# Editing a minibinder against a 3-hydroxyacyl-CoA dehydrogenase domain protein

The target is a 3-hydroxyacyl-CoA dehydrogenase C-terminal domain-containing protein from Bacteroidota.

Target sequence: MLVLVITNDALREELLACAPADDSVHFNFIQHPGHYQGSAAPDACIDLLFDNTTDRINWLNGLGSPLVVINAVAATLAGTDAGFVRINGWPGFLRRPLMEAAAVNESNRNKAEELFVLLGRKAEWVPDISGFLTARVVASIINEAFFALEENISTEQEIDTAMKLGTNYPFGPFEWSEKIGLAAVYSLLAGLEKEESRYTPCKLLEKKALI

Starting binder: MKKIDIDEDFIIRLFRSFLKFLKKNAGKSTPEIAEKVTAKFKKLIESMRDNNKEYYKVFKYVYKFINGKDFDFYK

Predicted structure:
């Protein structure tokens, strides 16, 4: 099985973190579509650097791969291509043995599950919504931590420490924001705010994300 | 295709309540705060488990995704 992966070094390491040794699967890692030199369509493509542009969508569709998986947390399939499979590939999440995913049709879902097994993952299927379930929750926790920081409740370090000790999560909210990238968190919240005001980004979060 | 019903609002409110609790306890030592935070979080999870099974399902899902293991209330 030949799998084309569009990725950077960090996300490549995360993608392979749970992968068993398996000589039946061959990965071709590239950092940009223009680096692809294949003459035959790959059996699958994983675009971890998907940018939700018309050019990228057209390139992926022209590839001829029977399965296209995109790392798209804020963007939905309704706004891209219903033939793709979305995954939650935020930094720190991609390395998990569970793959939070969305697909429109059952055939693509089944192909994606077979691919995820080769990567050492089980799919957790959710509706095709912006932020899936987990990214909505994490972004909202980060947002609430920024509101607490604005109110001078405590320091970032103290909030992160208390949250980790109290919840048994691997990271506190400010540590998560650094791993994910605050711009990505802000972008998701700003998009969700258009649907519901409870996602209104904290002004301090917005200010720090835009720097 | 298995559909997960998503209503994350209760989980957001749970963490909001918990952050307000941190505000109420500002100025206390980190170990004392951690004990009170753990006790508060466990009470909130108990209330969710007993009174809102749909929210409890969402909480367990997020916990499993983030931690890579099932939530065990009694640990």
């Amino acid at each position: 099985m030949l799998v084309l992966v569009i990725t950077n070094d960090a996300l490549r390491e995360e993608l392979l973190a749970c992968a068993p040794a398996d000589d039946s699967v061959h990965f071709n890692f590239i950092q940009h579509p223009g680096h692809y030199q294949g003459s035959a369509a790959p059996d699958a493509c994983i675009d971890l650097l998907f940018d939700n542009t018309t050019d990228r969508i057209n390139w992926l569709n022209g590839l001829g791969s029977p399965l296209v998986v995109i790392n798209a947390v804020a963007a939905t399939l309704a706004g891209t291509d219903a033939g793709f499979v979305r995954i939650n590939g935020w930094p720190g999440f991609l390395r998990r043995p569970l793959m939070e995913a969305a697909a429109v049709n059952e055939s693509n879902r089944n192909k994606a599950e077979e691919l995820f097994v080769l990567l050492g993952r089980k799919a957790e299927w959710v509706p095709d919504i912006s932020g899936f379930l987990t990214a909505r929750v994490v972004a909202s926790i980060i947002n609430e931590a920024f509101f607490a920081l604005e109110e001078n409740i405590s320091t970032e370090q103290e909030i992160d420490t208390a949250m980790k000790l109290g919840t048994n999560y691997p990271f506190g909210p400010f540590e998560w924001s650094e791993k994910i990238g605050l711009a990505a968190v802000y972008s998701l919240l700003a998009g969700l705010e258009k649907e519901e005001s409870r996602y209104t980004p904290c002004k301090l979060l917005e200010k720090k994300a835009l720097i | 295709m298995k559909k997960i019903d998503i209503d994350e609002d209760f989980i957001i409110r749970l963490f909001r309540s918990f952050l307000k609790f941190l505000k109420k306890n500002a100025g206390k030592s980190t170990p004392e705060i951690a004990e009170k935070v753990t006790a508060k979080f466990k009470k909130l999870i108990e209330s969710m488990r007993d009174n809102n099974k749909e929210y409890y399902k969402v909480f367990k899902y997020v916990y499993k995704f983030i931690n890579g293991k099932d939530f065990d209330f009694y640990k």

All structures and binding outcomes here are predictions, with no experimental measurements behind them.

## 1. M1F and T38K

With M1F and T38K, predicted affinity rose. The binder's N-terminal methionine had only grazed the target, whereas phenylalanine settled against target V126, plausibly burying more nonpolar surface. Position 38, in helix 2, stayed peripheral. Binder K23 lost its salt bridge to target E151, but the variant became the best design so far, and both edits were carried forward.

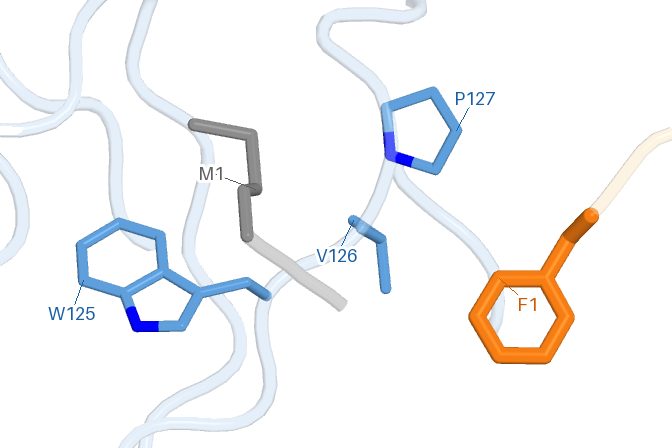
M1F near target W125, V126 and P127, with the old binder laid onto the new pose: old side chain gray, new one orange, target residues blue. These views use one predicted model apiece and draw its polar contacts as dashes; only those that persist from model to model count as bonds in the text.

## 2. I4H, F18Y and V58A

The variant carrying I4H, F18Y and V58A ranked worse. H4, in the N-terminal loop, reached target L133, but shortening V58 in helix 3 withdrew that position from the same leucine. In helix 1, Y18 lay against target A162 instead of M163. Trading nonpolar contacts for more polar side chains may have been costly, and the edits were dropped.

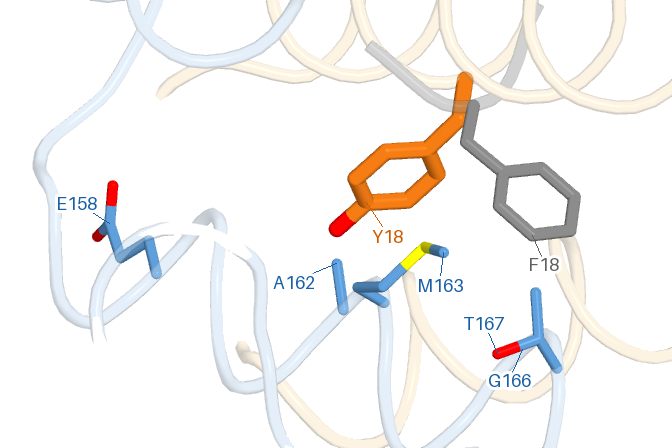
F18Y beside target A162, M163, G166 and T167.

## 3. D9Q and F65W

D9Q and F65W left predicted affinity about level. Glutamine in helix 1 still touched target R198 but lacked the charge for a salt bridge. In helix 3, tryptophan kept the phenylalanine's contacts with target F93, L98, E100 and T134 and extended to N88 and M99. The site apparently had room for a larger ring, but neither edit was kept.

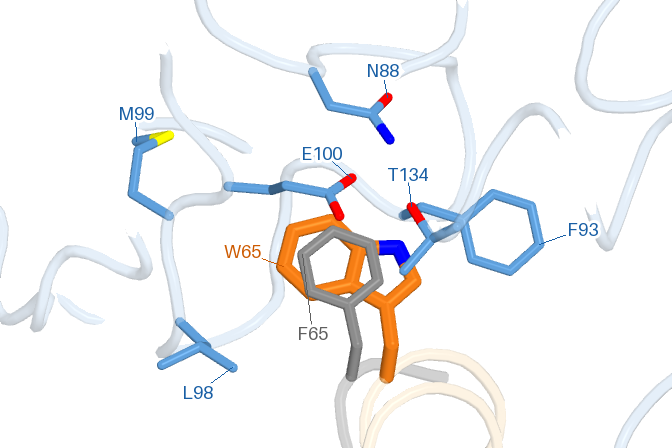
F65W among target N88, F93, L98, M99, E100 and T134.

## 4. E8D, L22M and F41M

The ranking hardly moved with E8D, L22M and F41M. The shorter acid at binder position 8 left target R136 but preserved the salt bridge to R198 and hydrogen bond to Y199. M22 still met target A162, while M41 in helix 2 held G166 and released T167. These conservative swaps retained much of the original chemistry and were not adopted.

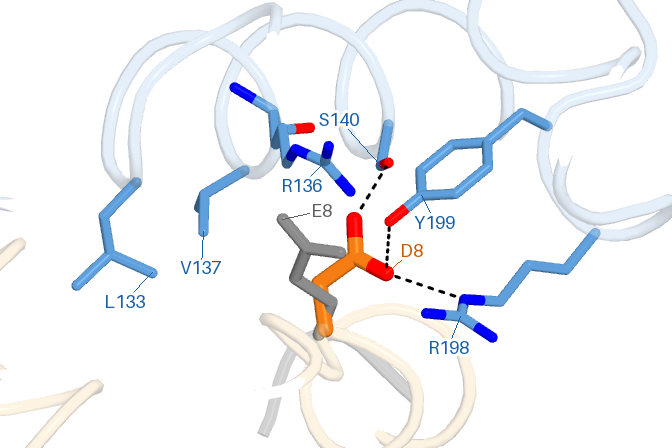
E8D near target R136, R198 and Y199.

## 5. F15W, N67Q and G68W

F15W, N67Q and G68W brought a predicted loss. W15 in helix 1 kept target I141 and M163 but gave up T167. Q67 formed a backbone hydrogen bond with target R96 as binder I66 lost its own, and W68 reached target R95, P170 and F171. Binder E8 also lost its hydrogen bond to target Y199. The added bulk may have disturbed the existing fit, and the variant was discarded.

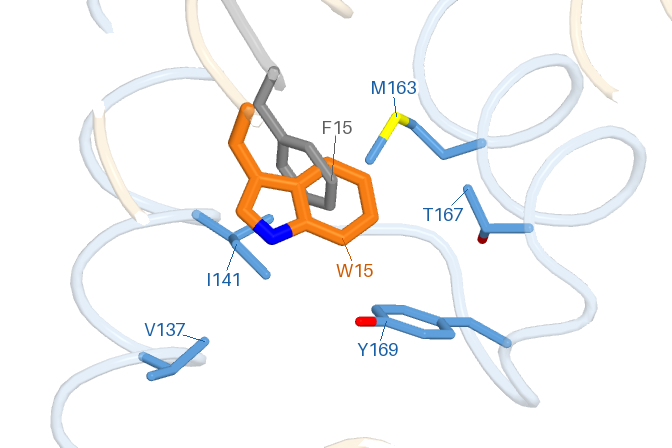
F15W beside target I141, M163, T167 and Y169.

## 6. D5N, R16H and L22I

Predicted affinity held steady with D5N, R16H and L22I. Loop position 5 had no lasting contact in either form. In helix 1, histidine replaced the arginine's salt bridge to target E144 with a hydrogen bond, and I22 met target A162 as leucine had. The salt bridge therefore seemed dispensable. The best design so far stood.

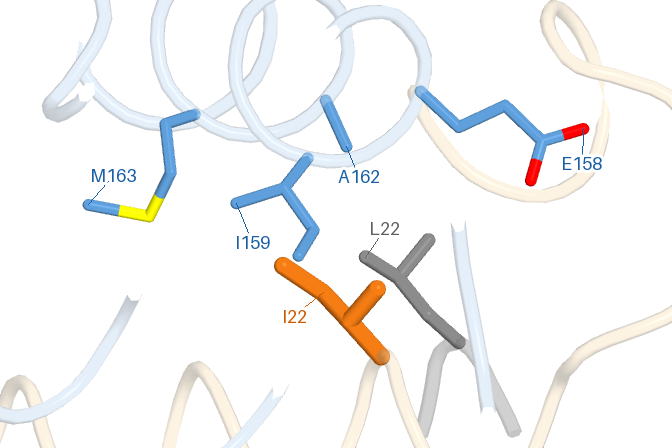
L22I near target I159, A162 and M163.

## 7. F18H and K38Y

F18H with K38Y ranked about the same. Histidine only skimmed target M163, where phenylalanine had made a firmer nonpolar contact. Y38 came to rest on target G166 and T167, but its helix 2 neighbour F41 lost G166. Gains and losses may have cancelled, and both edits were set aside.

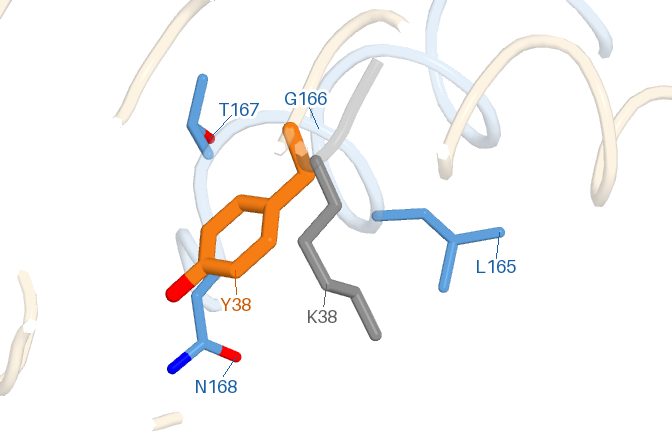
K38Y beside target L165, G166, T167 and N168.

## 8. L19F and L22I

With L19F and L22I, the modelled interface improved. Leucine 19 in helix 1 had touched target E144 and A148. Phenylalanine kept E144 and reached I141, A145, I159, M163 and P173, a largely hydrophobic pocket suited to an aromatic ring. I22 stayed on target A162 and had been part of a neutral variant in trial 6, making L19F the likelier cause. This became the best design so far.

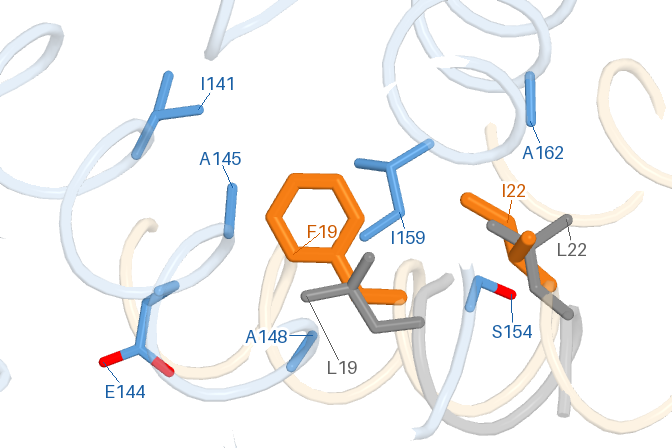
L19F and L22I near target I141, E144, A145, I159 and A162.

## 9. F1S, D7E and F65P

Predicted affinity fell sharply with F1S, D7E and F65P. Serine abandoned the contacts binder F1 had by then made with target E124 and L133, and E7 lost the loop's salt bridge to R198. P65 no longer covered target F93, L98 or E100, and proline, lacking an amide hydrogen, may also have strained helix 3. Every edit removed something, and none was retained.

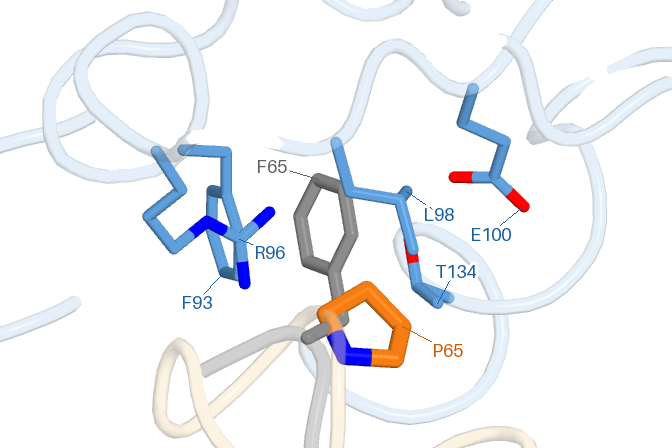
F65P near target F93, R96, L98, E100 and T134.

## 10. E8D, D9K and R16K

E8D, D9K and R16K produced a predicted gain. Binder D8 formed a salt bridge with target R198, which E8 had lacked in the best design so far, and kept the hydrogen bond to Y199. K9 lay against R198 despite their like charges, while K16 touched target E144 without the arginine's salt bridge.

Elsewhere, binder I22 reached target I159, binder G27 made a backbone hydrogen bond to E158, and binder D7 released R198. Since E8D had also appeared in a neutral variant, the contacts did not single out a cause. All three edits entered the best design so far.

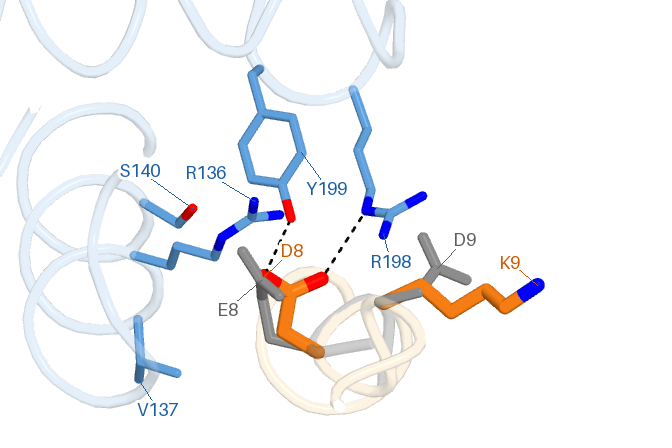
E8D and D9K near target R136, R198 and Y199.

## 11. F15M, A34G and V62A

The modelled interface deteriorated badly under F15M, A34G and V62A. M15 kept target I141 but exchanged T167 and Y169 for E144 and M163. A62 in helix 3 held target V137 but lost T134. G34 stayed marginal, though glycine could have loosened helix 2. Smaller or more flexible residues probably filled the interface less well, and the edits were dropped.

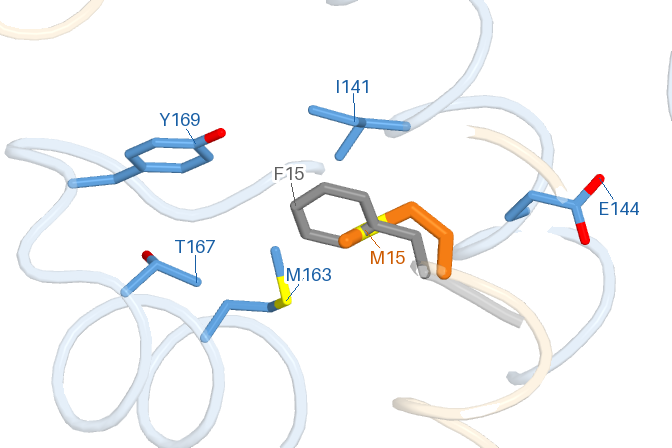
F15M among target I141, E144, M163, T167 and Y169.

## 12. F19A, F59M and N67Y

A large predicted loss followed F19A, F59M and N67Y. Alanine vacated the target pocket around I141, I159, M163 and P173, supporting the value of F19. Binder position 59 still only brushed target Y169, while Y67 shifted from Y169 to P170. The empty pocket was an obvious suspect, but it was not tested alone. The variant was discarded.

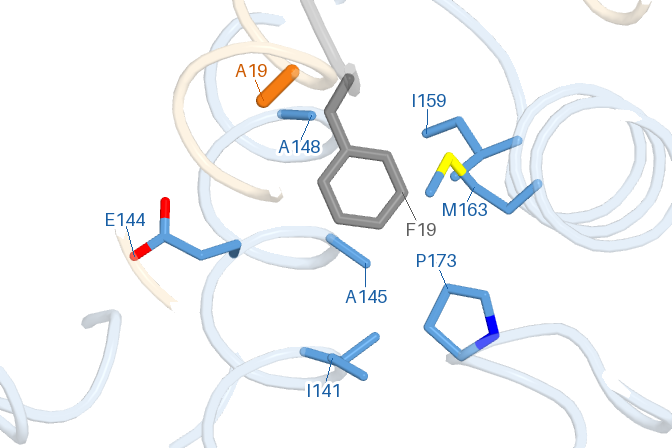
F19A facing target I141, A145, I159, M163 and P173.

## 13. V62I and N67Y

V62I and N67Y ranked far worse and were not kept. I62 preserved the valine's contacts with target T134 and V137. Y67, at the end of helix 3, kept target Y169, added P170 and W176, and hydrogen-bonded to W176. These local contacts did not explain the decline, although binder F15, I22 and G27 lost interactions elsewhere. N67Y had also featured in trial 12, so F19A could not take all the blame there.

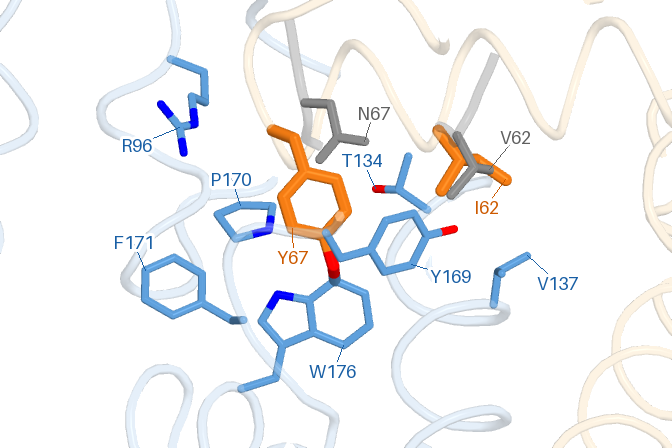
N67Y and V62I near target T134, V137, Y169, P170 and W176.

## 14. K3Y and K16E

K3Y and K16E sent predicted affinity steeply down. Tyrosine firmed up the N-terminal loop's faint contact with target P127. E16, however, put a negative charge beside target E144, where arginine, histidine and lysine had all been accommodated. Repulsion was the likeliest explanation, and the best design so far was unchanged.

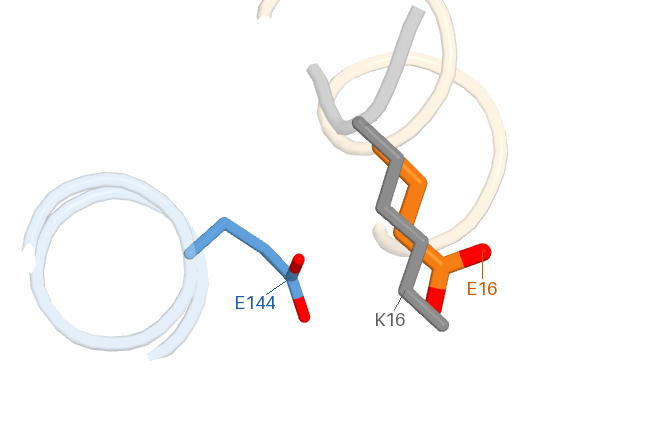
K16E next to target E144.

## 15. I6W, I12E and F59I

With I6W, I12E and F59I, the variant ranked much worse. W6 extended from the loop onto target L133, R136 and V137, while I59 lost a faint contact with Y169. Binder I12 had rested against target S140, E144 and R198; glutamate gave up that fit and brought another negative charge close to E144. This again suggested repulsion, and the edits were dropped.

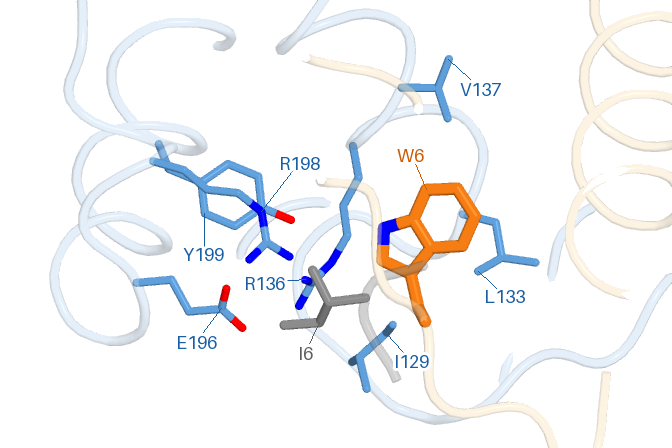
I6W near target L133, R136 and V137.

## 16. Y61F and I66K

Y61F and I66K, both in helix 3, caused a heavy predicted loss. F61 stayed against target E124, L133 and T134 but lacked the hydroxyl that had hydrogen-bonded to E100. K66 kept the backbone hydrogen bond to target R96 but lost Y169 and P170. Its charge probably suited the nonpolar patch around target V138 and W176 poorly. Neither edit was carried forward.

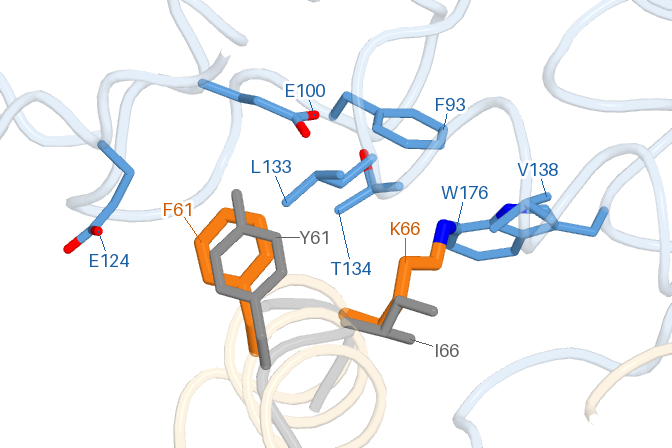
I66K and Y61F near target E100, L133, T134, V138 and W176.

## 17. K9R and F19W

Predicted affinity dropped markedly with K9R and F19W. R9 held its positive charge close to target R198. W19 retained most of the pocket but lost target I141, while nearby binder I22 and K23 also shed contacts. The ring may have been too large, or the arginines may have repelled each other. The variant was set aside.

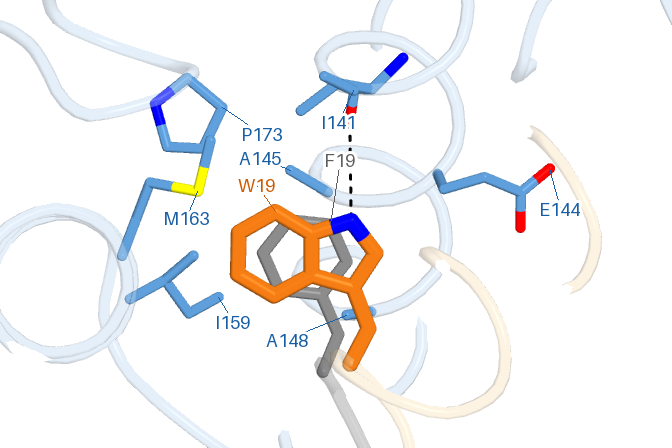
F19W among target I141, A145, I159, M163 and P173.

## 18. K2S and Y61F

The modelled interface deteriorated with K2S and Y61F, and neither was kept. Binder position 2 only grazed target P127 before and after. F61 added contact with target V126 but again lost the hydrogen bond to E100, the more plausible cost. The decline was smaller than in trial 16, suggesting that I66K had done additional harm there.

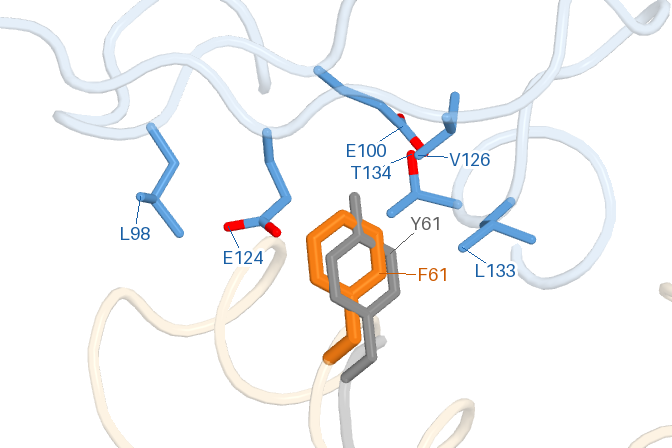
Y61F near target E100, E124, V126, L133 and T134.

## The final design

The overall best came from trial 10 and carried M1F, E8D, D9K, R16K, L19F, L22I and T38K. It ranked far better than the start, with a confidently predicted interface.

Final binder: FKKIDIDDKFIIRLFKSFFKFIKKNAGKSTPEIAEKVKAKFKKLIESMRDNNKEYYKVFKYVYKFINGKDFDFYK

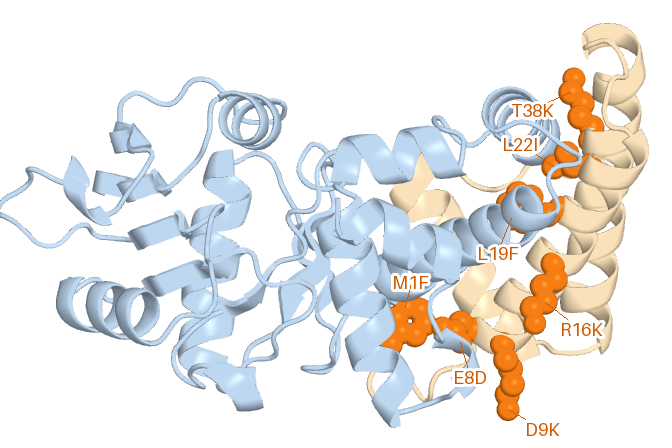
The final complex, with the target pale blue, the binder pale orange and side chains that differ from the start as orange spheres.

## What the predictions favor

The predictions favor nonpolar anchors with a few well-placed polar groups, though edits were always tested in combination. In binder helix 1, phenylalanine suits position 19, in the target pocket lined by I141, I159, M163 and P173, and position 15, against I141, T167 and Y169. Binder I12 fits beside target S140, and I22 against I159 and A162.

In helix 3, the preferred set is Y61 donating a hydrogen bond to target E100, V62 against T134 and V137, an aromatic residue at 65 over F93 and L98, and I66 against V138 and W176. An acid at binder position 8 complements target R198 and Y199, while F1 adds nonpolar contact at the edge.

The models argue against acids at binder positions 12 and 16 near target E144, proline at 65, lysine at 66, tyrosine at 67, and either shrinking or enlarging F15 and F19. Extra contacts alone did not ensure a predicted gain.